Interviewer: What chemical problem does this site pose?

Designer: It is a greasy strip of strand edged with charge. Isoleucine, proline, valine, leucine and methionine side chains want to be covered, while nearby lysines and arginines want polar or acidic partners. A binder has to satisfy both at once.

Interviewer: And the target is an HTH LytTR-type domain-containing protein, from a family of bacterial DNA-binding domains. Its sequence is: MRVEFEQNLAIEATDPLVVVQAAAKGLVVADVMAYLADYQAVYAGIIPVKTPDRLVMVKTAAIILADIQQDTLLLYTTNGTITTHETLRHLVQRLGDQAFVQVSKHGVLNLDHLESLEDSFSGNMTAILTDHVKTAVSRKYVKQLMRQLGL

The binder is a 90-residue helical minibinder, our first reference: QEQDEEEELMDELFRLMEEMMQELYELLERGELSEETIYEVFRKYEERMREQFDDEALAPMFYNFMIQMYFLIKYYFEEENGDFFEEFQQ

A model of the two together, with the target as the first chain:
Amino acid sequence: MRVEFEQNLAIEATDPLVVVQAAAKGLVVADVMAYLADYQAVYAGIIPVKTPDRLVMVKTAAIILADIQQDTLLLYTTNGTITTHETLRHLVQRLGDQAFVQVSKHGVLNLDHLESLEDSFSGNMTAILTDHVKTAVSRKYVKQLMRQLGL
Amino acid sequence: QEQDEEEELMDELFRLMEEMMQELYELLERGELSEETIYEVFRKYEERMREQFDDEALAPMFYNFMIQMYFLIKYYFEEENGDFFEEFQQ
Repeated sequence: MRVEFEQNLAIEATDPLVVVQAAAKGLVVADVMAYLADYQAVYAGIIPVKTPDRLVMVKTAAIILADIQQDTLLLYTTNGTITTHETLRHLVQRLGDQAFVQVSKHGVLNLDHLESLEDSFSGNMTAILTDHVKTAVSRKYVKQLMRQLGL
Repeated sequence: QEQDEEEELMDELFRLMEEMMQELYELLERGELSEETIYEVFRKYEERMREQFDDEALAPMFYNFMIQMYFLIKYYFEEENGDFFEEFQQ
């Protein structure tokens, strides 16, 4: 698959037009178009996050867990914890990466940082993540998590 | 030696992206952030990126970060001027 840039001064740089060209709309084209249609925020290796006193650059691969507590979102990263007032939904939309999986109403983990899952008494599970970070996987979300793991 | 050059190019790109982010943050603190001033900053740094980097492999990272900056800024503008009911739907 070739990807090319064509300058068009009539189109704003922040709102590009994507045109998929092929002899026919086969399975490969349909898959690419579905991927593009689900594009909410840019897929990025690095994103800006607003803390109470500054903007910081965060590598998405370093994000272990996003956990919302009241109106405060805690980002656990390999380089420490970042606090922001962005909503969990808005952050997840910006991440756009299928590796980020919701595991509770307040928590989204990065599958690339998932080390193990442990059973609990109530049908919940505990996810053990990088740097000894732990989070509960609520019963409602266990099936979704297992499907993403191919179990 | 080639790995050192690639690491330096990545570091230079990250510094350019950080400069853009800091300039936008300064506009925010001065109350001068608007669609027009955001676009002016984006145009300025896009031009610098094109002048400094010939590598087509690096450009996608810069543009992705610029778009990320736009969505983050738009989110916070909507929070200041937006509907409070949207906040409670989270």

Designer: One caution: the structures and the binding effects we discuss are all computed, and no experiment stands behind them.

Interviewer: The first mutant has valine in place of Thr37 and serine in place of Gln68. Thr37, in helix 2, has no steady contact. Gln68, in helix 3, lies against the target's Ile47, Pro48 and Arg94, and its side chain hydrogen-bonds to Arg94's side chain and backbone. Do these replacements leave affinity intact?

Designer: Yes, predicted affinity is about the same, and the reference stays. Ser68 keeps Ile47 and one hydrogen bond to Arg94. The binder's Met21 gains Pro48 and its Met69 gains Leu55, which may make up for the shorter side chain's losses.

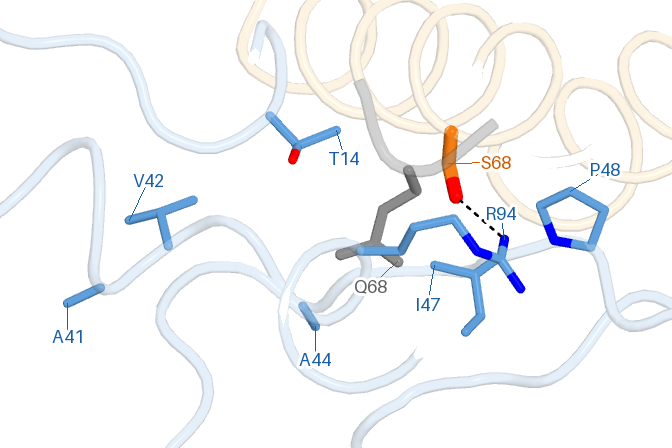
Serine in place of Gln68, near target residues Ile47, Pro48 and Arg94; the old side chain is gray, the new one orange and the target's residues blue. Here and below, any dashes link polar atoms that lie close in one sampled model; the description keeps to bonds found in a majority of the models.

Interviewer: Next, asparagine in place of Glu46, lysine in place of Phe65 and leucine in place of Gln89. Only Phe65, in helix 3, touches the target, covering Ile46, Ile47, Pro48 and Met57. Does the mutant hold on as well as before?

Designer: No, it is predicted to hold on far less well, so the reference stays. The model finds no placement it trusts, so new contacts can't be read. A charged lysine probably suits that greasy patch badly.

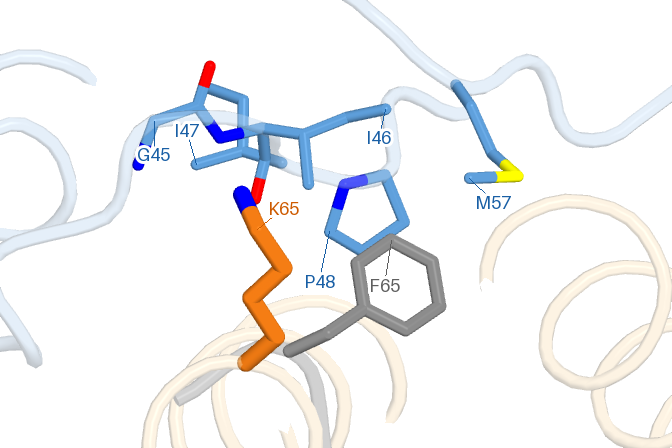
Lysine in place of Phe65, laid onto the earlier design's pose, near target residues Ile46, Ile47, Pro48 and Met57.

Interviewer: Now asparagine in place of Gln68, with its Ile47, Pro48 and Arg94 contacts, and leucine in place of Ile73, a helix 3 residue without steady contact. Is this a worse binder than the reference?

Designer: No, it is predicted to bind far better, and it becomes the new reference. Yet Asn68 makes the same contacts as Gln68, hydrogen bonds included, and Leu73 still makes none. The contacts don't explain the gain, nor say which replacement brings it.

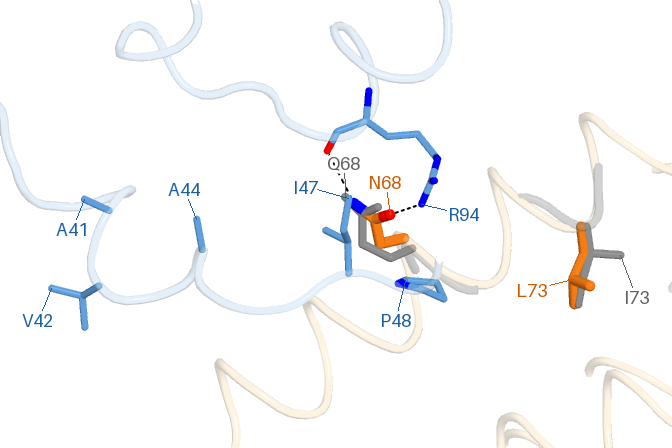
Asparagine in place of Gln68 and leucine in place of Ile73, near target residues Ile47, Pro48 and Arg94.

Interviewer: Three helix 3 replacements follow: tryptophan in place of Asn64, which touches the target's Tyr43; tyrosine in place of Asn68, on Ile47, Pro48 and Arg94; and threonine in place of Phe71, on Arg94. Is affinity left intact?

Designer: No, predicted affinity drops sharply, and the reference stays. Again there is no trustworthy placement to read. Tryptophan and tyrosine are much bulkier than asparagine, so crowding is a plausible cause.

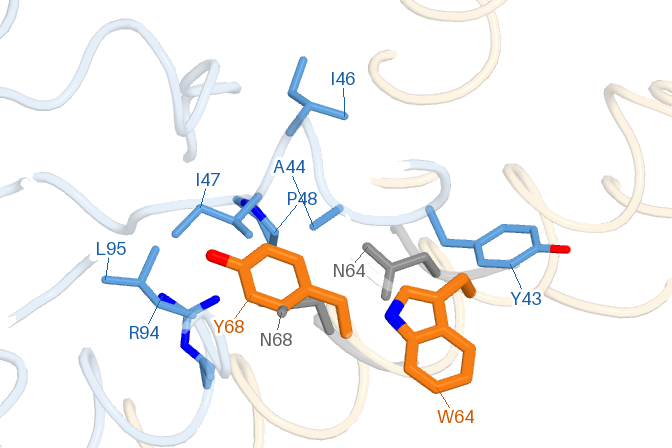
Tyrosine in place of Asn68 and tryptophan in place of Asn64, laid onto the earlier design's pose, near target residues Tyr43, Ile47, Pro48 and Arg94.

Interviewer: What about glutamine in place of Asn64, serine in place of Phe65 and leucine in place of Phe71? The old residues touch Tyr43, the Ile46 to Pro48 stretch with Met57, and Arg94, respectively. Does this mutant still hold on as well?

Designer: No, much less well, by prediction, so the reference stays. The binder shifts. Gln64 only grazes Tyr43, and Leu71 reaches the target's Thr14 and Arg94. Ser65 keeps just a side-chain hydrogen bond to Ile46's backbone, and is probably too small and polar to cover the greasy patch. The binder's Met69 gains the target's Met57 as its Met17 loses it.

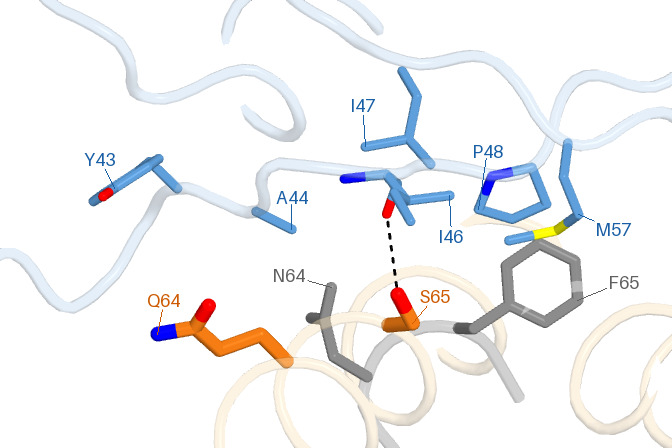
Serine in place of Phe65 and glutamine in place of Asn64, near target residues Tyr43, Ile46, Ile47, Pro48 and Met57.

Interviewer: Next, glutamate in place of Phe14, in helix 1, which lies on the target's Ile46, Met57 and Lys59. With it come leucine in place of Met69, on Pro48 and Leu55, and methionine in place of Tyr76, which covers Lys50 and hydrogen-bonds to Thr84 and to Glu86's backbone. Is it a worse binder than the reference?

Designer: No, it is predicted to bind better, and it becomes the reference. Glu14 keeps Ile46 and Met57 and forms a salt bridge with Lys59, a natural pairing of opposite charges that may help. Leu69 keeps only Pro48. Met76 loses both hydrogen bonds but covers Lys50 and Leu55. Nearby, Met17 gains Ile46, while Tyr25 gains Lys50 and loses a hydrogen bond to Asp53's backbone. The three replacements share the credit.

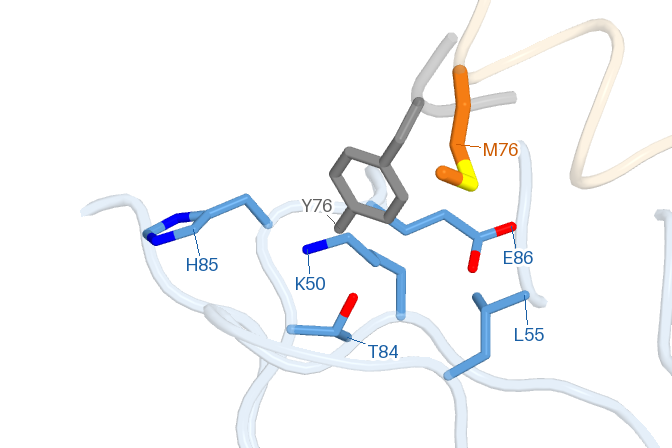
Methionine in place of Tyr76, near target residues Lys50, Leu55, Thr84 and Glu86.

Interviewer: Then asparagine in place of Ser34, valine in place of Glu56 and aspartate in place of Phe71. Only Phe71 has a steady contact, with the target's Arg94. Is affinity intact?

Designer: Yes, predicted affinity is about the same, and the reference stays. Asp71 still rests on Arg94, and its negative charge may compensate there for the lost ring. The other two remain clear of the target.

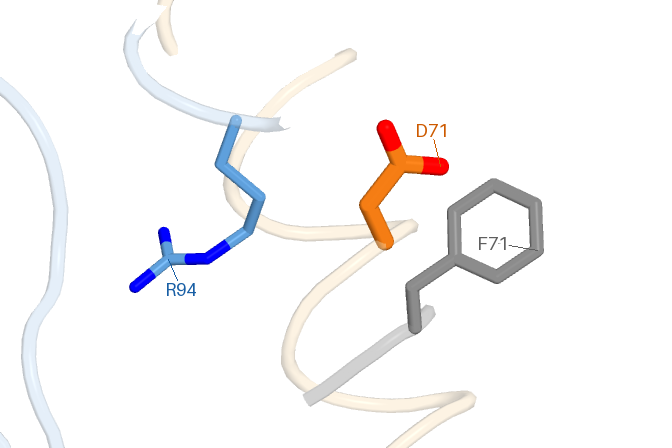
Aspartate in place of Phe71, near target residue Arg94.

Interviewer: Now arginine in place of Glu18, a helix 1 residue on the target's Met57, and isoleucine in place of Leu72, a helix 3 residue on Pro48, Val49 and Arg94. Does the mutant hold on as well?

Designer: No, it is expected to hold on less well, so the reference stays. Arg18 still covers Met57. Ile72 gains Leu55 and Glu86 but loses Val49, the binder shifts, and Met76 loses Leu55. Isoleucine is as greasy as leucine but shaped differently, so fit may matter here, though Arg18 could contribute.

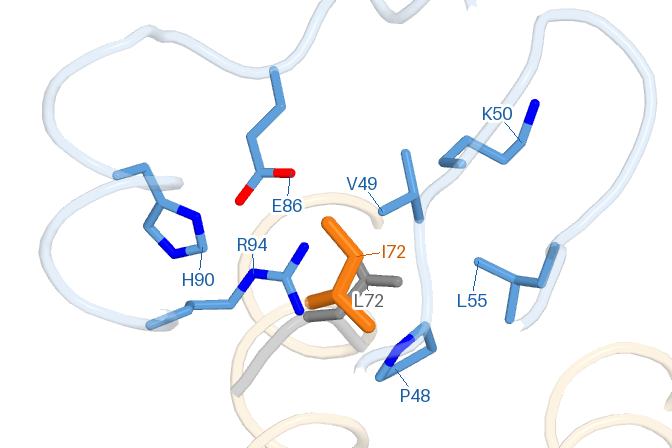
Isoleucine in place of Leu72, near target residues Pro48, Val49, Leu55, Glu86 and Arg94.

Interviewer: Next come glutamine in place of Glu12, arginine in place of Pro60 and alanine in place of Asn64. None of the old residues has a steady contact in the current reference. Is this a worse binder?

Designer: No, it is predicted to bind better, and it takes over as reference. The binder shifts; Ala64 now sits against the target's Ala44, as does Asn68. Arg60 just brushes Val42, and Gln12 touches nothing steadily. A small, greasy alanine plausibly suits Ala44, but the replacements aren't separated.

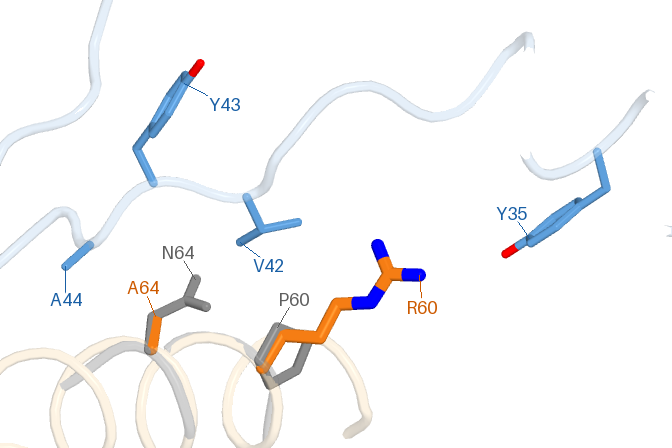
Alanine in place of Asn64 and arginine in place of Pro60, with the old binder laid onto the new pose, near target residues Val42, Tyr43 and Ala44.

Interviewer: Proline replaces Tyr25, in helix 1 on the target's Lys50, Arg54 and Leu55, and alanine replaces Leu72, on Pro48, Val49 and Arg94. Is affinity intact?

Designer: No, predicted affinity drops, and the reference stays. Pro25 keeps only Leu55, and Ala72 only Arg94. Tyr75 trades Glu86 and a hydrogen bond to Thr87's backbone for Arg94 and a hydrogen bond to Gln93; Glu79 now hydrogen-bonds to Thr87's backbone, and Met17 loses Ile46. The smaller side chains probably cover too little.

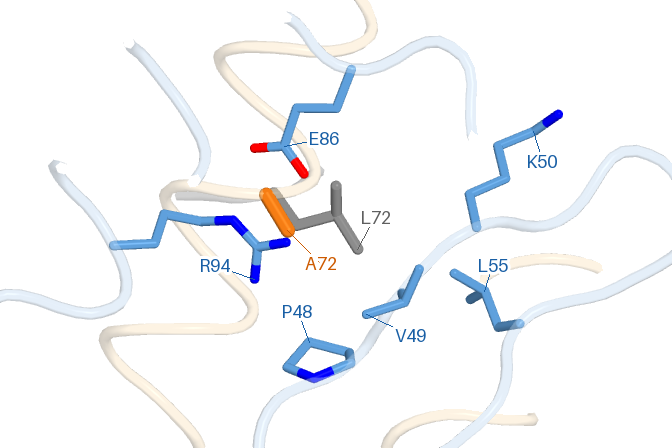
Alanine in place of Leu72, near target residues Pro48, Val49 and Arg94.

Interviewer: Two helix 2 replacements: lysine in place of Glu36 and leucine in place of Met49, neither in steady contact. Does the mutant hold on as well?

Designer: Yes, just about as well, by prediction; the reference stays. Both new residues remain off the target, which probably explains the small effect. Elsewhere, Met17 loses Ile46 and Gln22 its hydrogen bond to Leu55's backbone.

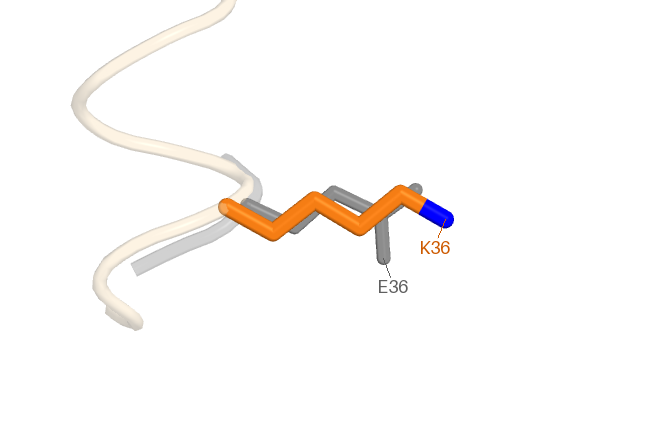
Lysine in place of Glu36, with no target residue close enough to be drawn.

Interviewer: Asparagine now replaces Gln22, whose side chain hydrogen-bonds to the backbone of the target's Leu55. Arginine replaces Glu26, and aspartate replaces Phe88, both without steady contact. Is this a worse binder?

Designer: No, it is predicted to bind about the same, and the reference stays. The binder shifts, and none of the three new residues has a steady contact. The shorter Asn22 loses the hydrogen bond, which apparently carries little weight.

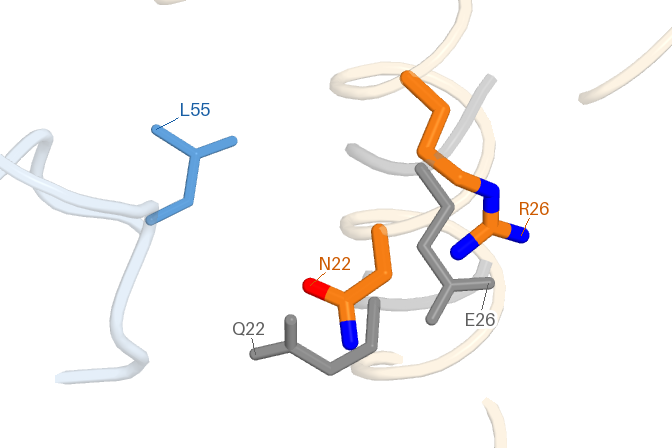
Asparagine in place of Gln22 and arginine in place of Glu26, near target residue Leu55.

Interviewer: Back to helix 3: glutamate in place of Ala64, on Ala44; leucine in place of Phe65, on Ile46, Ile47, Pro48 and Met57; and phenylalanine in place of Leu69, on Pro48. Is affinity intact?

Designer: No, predicted affinity falls steeply, so the reference stays. The model offers no reliable placement. Leucine is greasy but lacks phenylalanine's aromatic ring, which may matter at 65; the other two replacements could also do harm.

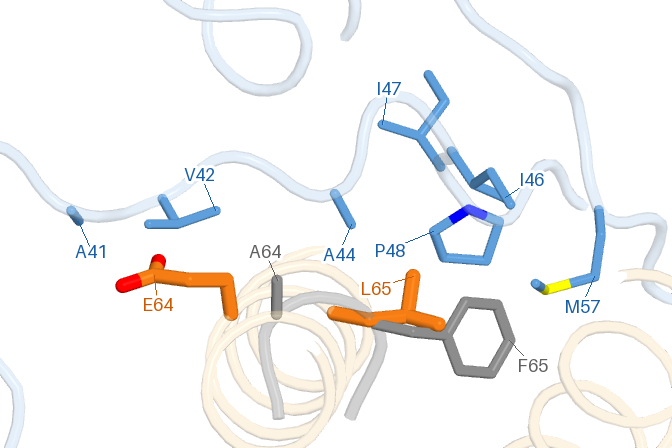
Leucine in place of Phe65 and glutamate in place of Ala64, near target residues Ala44, Ile46, Ile47, Pro48 and Met57.

Interviewer: Next, tyrosine in place of Leu28, in helix 1, and lysine in place of Glu47, in helix 2. Neither touches the target steadily. Does the mutant hold on as well?

Designer: Yes, about equally well in the predictions, and the reference stays. Neither new residue gains a steady contact, in keeping with the small effect. Tyr25's side chain picks up a hydrogen bond to Asp53's backbone, with no visible benefit.

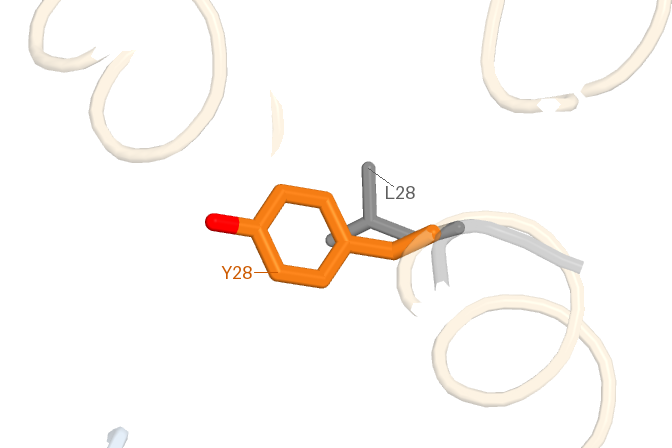
Tyrosine in place of Leu28, with no target residue close enough to be drawn.

Interviewer: Now glutamine in place of Glu14, which touches Ile46 and Met57 and pairs with Lys59; isoleucine in place of Phe65, on Ile46, Ile47, Pro48 and Met57; and leucine in place of Met76, on Lys50 and Leu55. Is it a worse binder?

Designer: Yes, it is predicted to bind far worse, and the reference stays. Gln14 keeps only Ile46; being neutral, it cannot form the salt bridge. Ile65 gains Ala44 but loses Ile47 and Pro48, and Leu76 keeps only Lys50. Met17 loses Ile46 and Met57, and Glu18 loses Met57, while Tyr25 gains contact with Asp53, including a hydrogen bond to its backbone. The damage can't be assigned to one replacement.

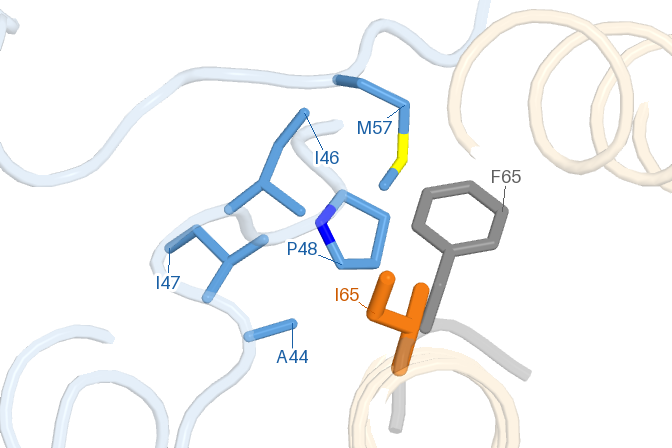
Isoleucine in place of Phe65, near target residues Ala44, Ile46, Ile47, Pro48 and Met57.

Interviewer: Aspartate in place of Phe71, on Arg94; phenylalanine in place of Leu72, on Pro48, Val49 and Arg94; and glutamine in place of Met76, on Lys50 and Leu55. Is affinity intact?

Designer: No, predicted affinity drops, and the reference stays. Asp71 keeps Arg94 and hydrogen-bonds to His90. Phe72 gains Lys50 and Leu55 but loses Val49, and Gln76 only skims Lys50. Glu14 loses Met57, and both Phe65 and Asn68 lose Pro48. The larger Phe72 may be disturbing its neighbours.

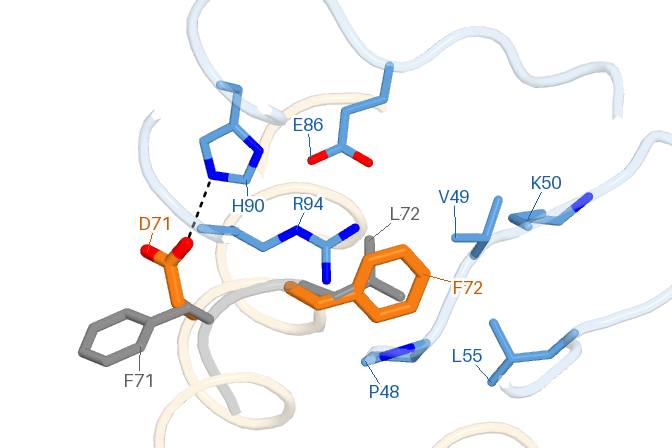
Phenylalanine in place of Leu72 and aspartate in place of Phe71, near target residues Pro48, Val49, Leu55, His90 and Arg94.

Interviewer: Then isoleucine in place of Thr37, alanine in place of Ile67 and aspartate in place of Phe88, all without steady contact. Does this mutant hold on as well?

Designer: Yes, about as well, by prediction, and the reference stays. The new residues make no steady contact either, which fits the small effect.

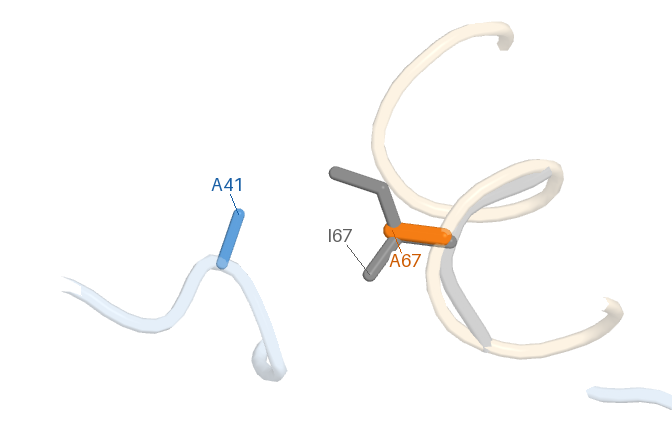
Alanine in place of Ile67, with the old binder laid onto the new pose, near target residue Ala41.

Interviewer: Which design ends up best?

Designer: The mutant that brings in Gln12, Arg60 and Ala64, on top of the earlier gains. It is predicted to bind far better than the starting design, with a confidently modelled interface: QEQDEEEELMDQLERLMEEMMQELYELLERGELSEETIYEVFRKYEERMREQFDDEALARMFYAFMINLYFLLKYMFEEENGDFFEEFQQ

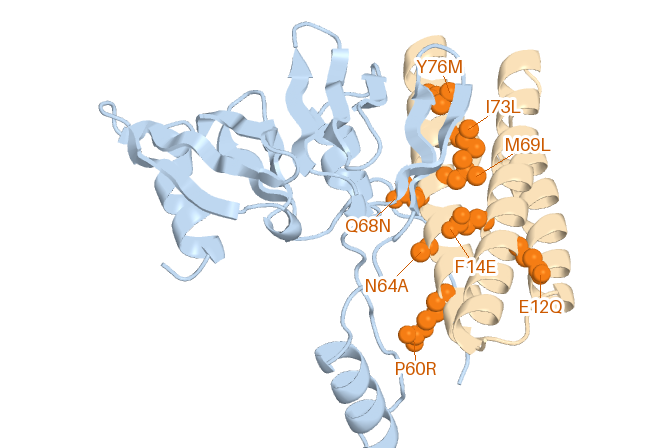
The whole final complex, with the target pale blue, the binder pale orange and the side chains that differ from the start as orange spheres.

Interviewer: So what does this target want from a binder?

Designer: The predictions favor a greasy core on helix 3. Position 65 wants phenylalanine over Ile46, Ile47, Pro48 and Met57: mutants with lysine, serine, leucine or isoleucine there all fare far worse, though always alongside other replacements. Position 72 wants leucine, since mutants with isoleucine, alanine or phenylalanine all do worse, again in company.

Around that core, polarity and size count. Asparagine at 68 bonds to Arg94 and appears in the largest gain; serine merely matches the original glutamine, and bulky tyrosine appears in a failure. Position 64 seems to favor small alanine beside Ala44. Glutamate at 14 suits Lys59, and methionine at 76 covers Lys50 and Leu55, but neither is tested alone. Position 71 accepts phenylalanine or aspartate against Arg94. Met17, Met21 and Tyr75 also line the interface, but no replacement tests them.

What to avoid is charge or small polar groups in the greasy core, and bulk where helix 3 sits close. Losing Gln22's hydrogen bond seems to cost little, and positions facing away from the target, such as 34, 37 and 88, look free to vary.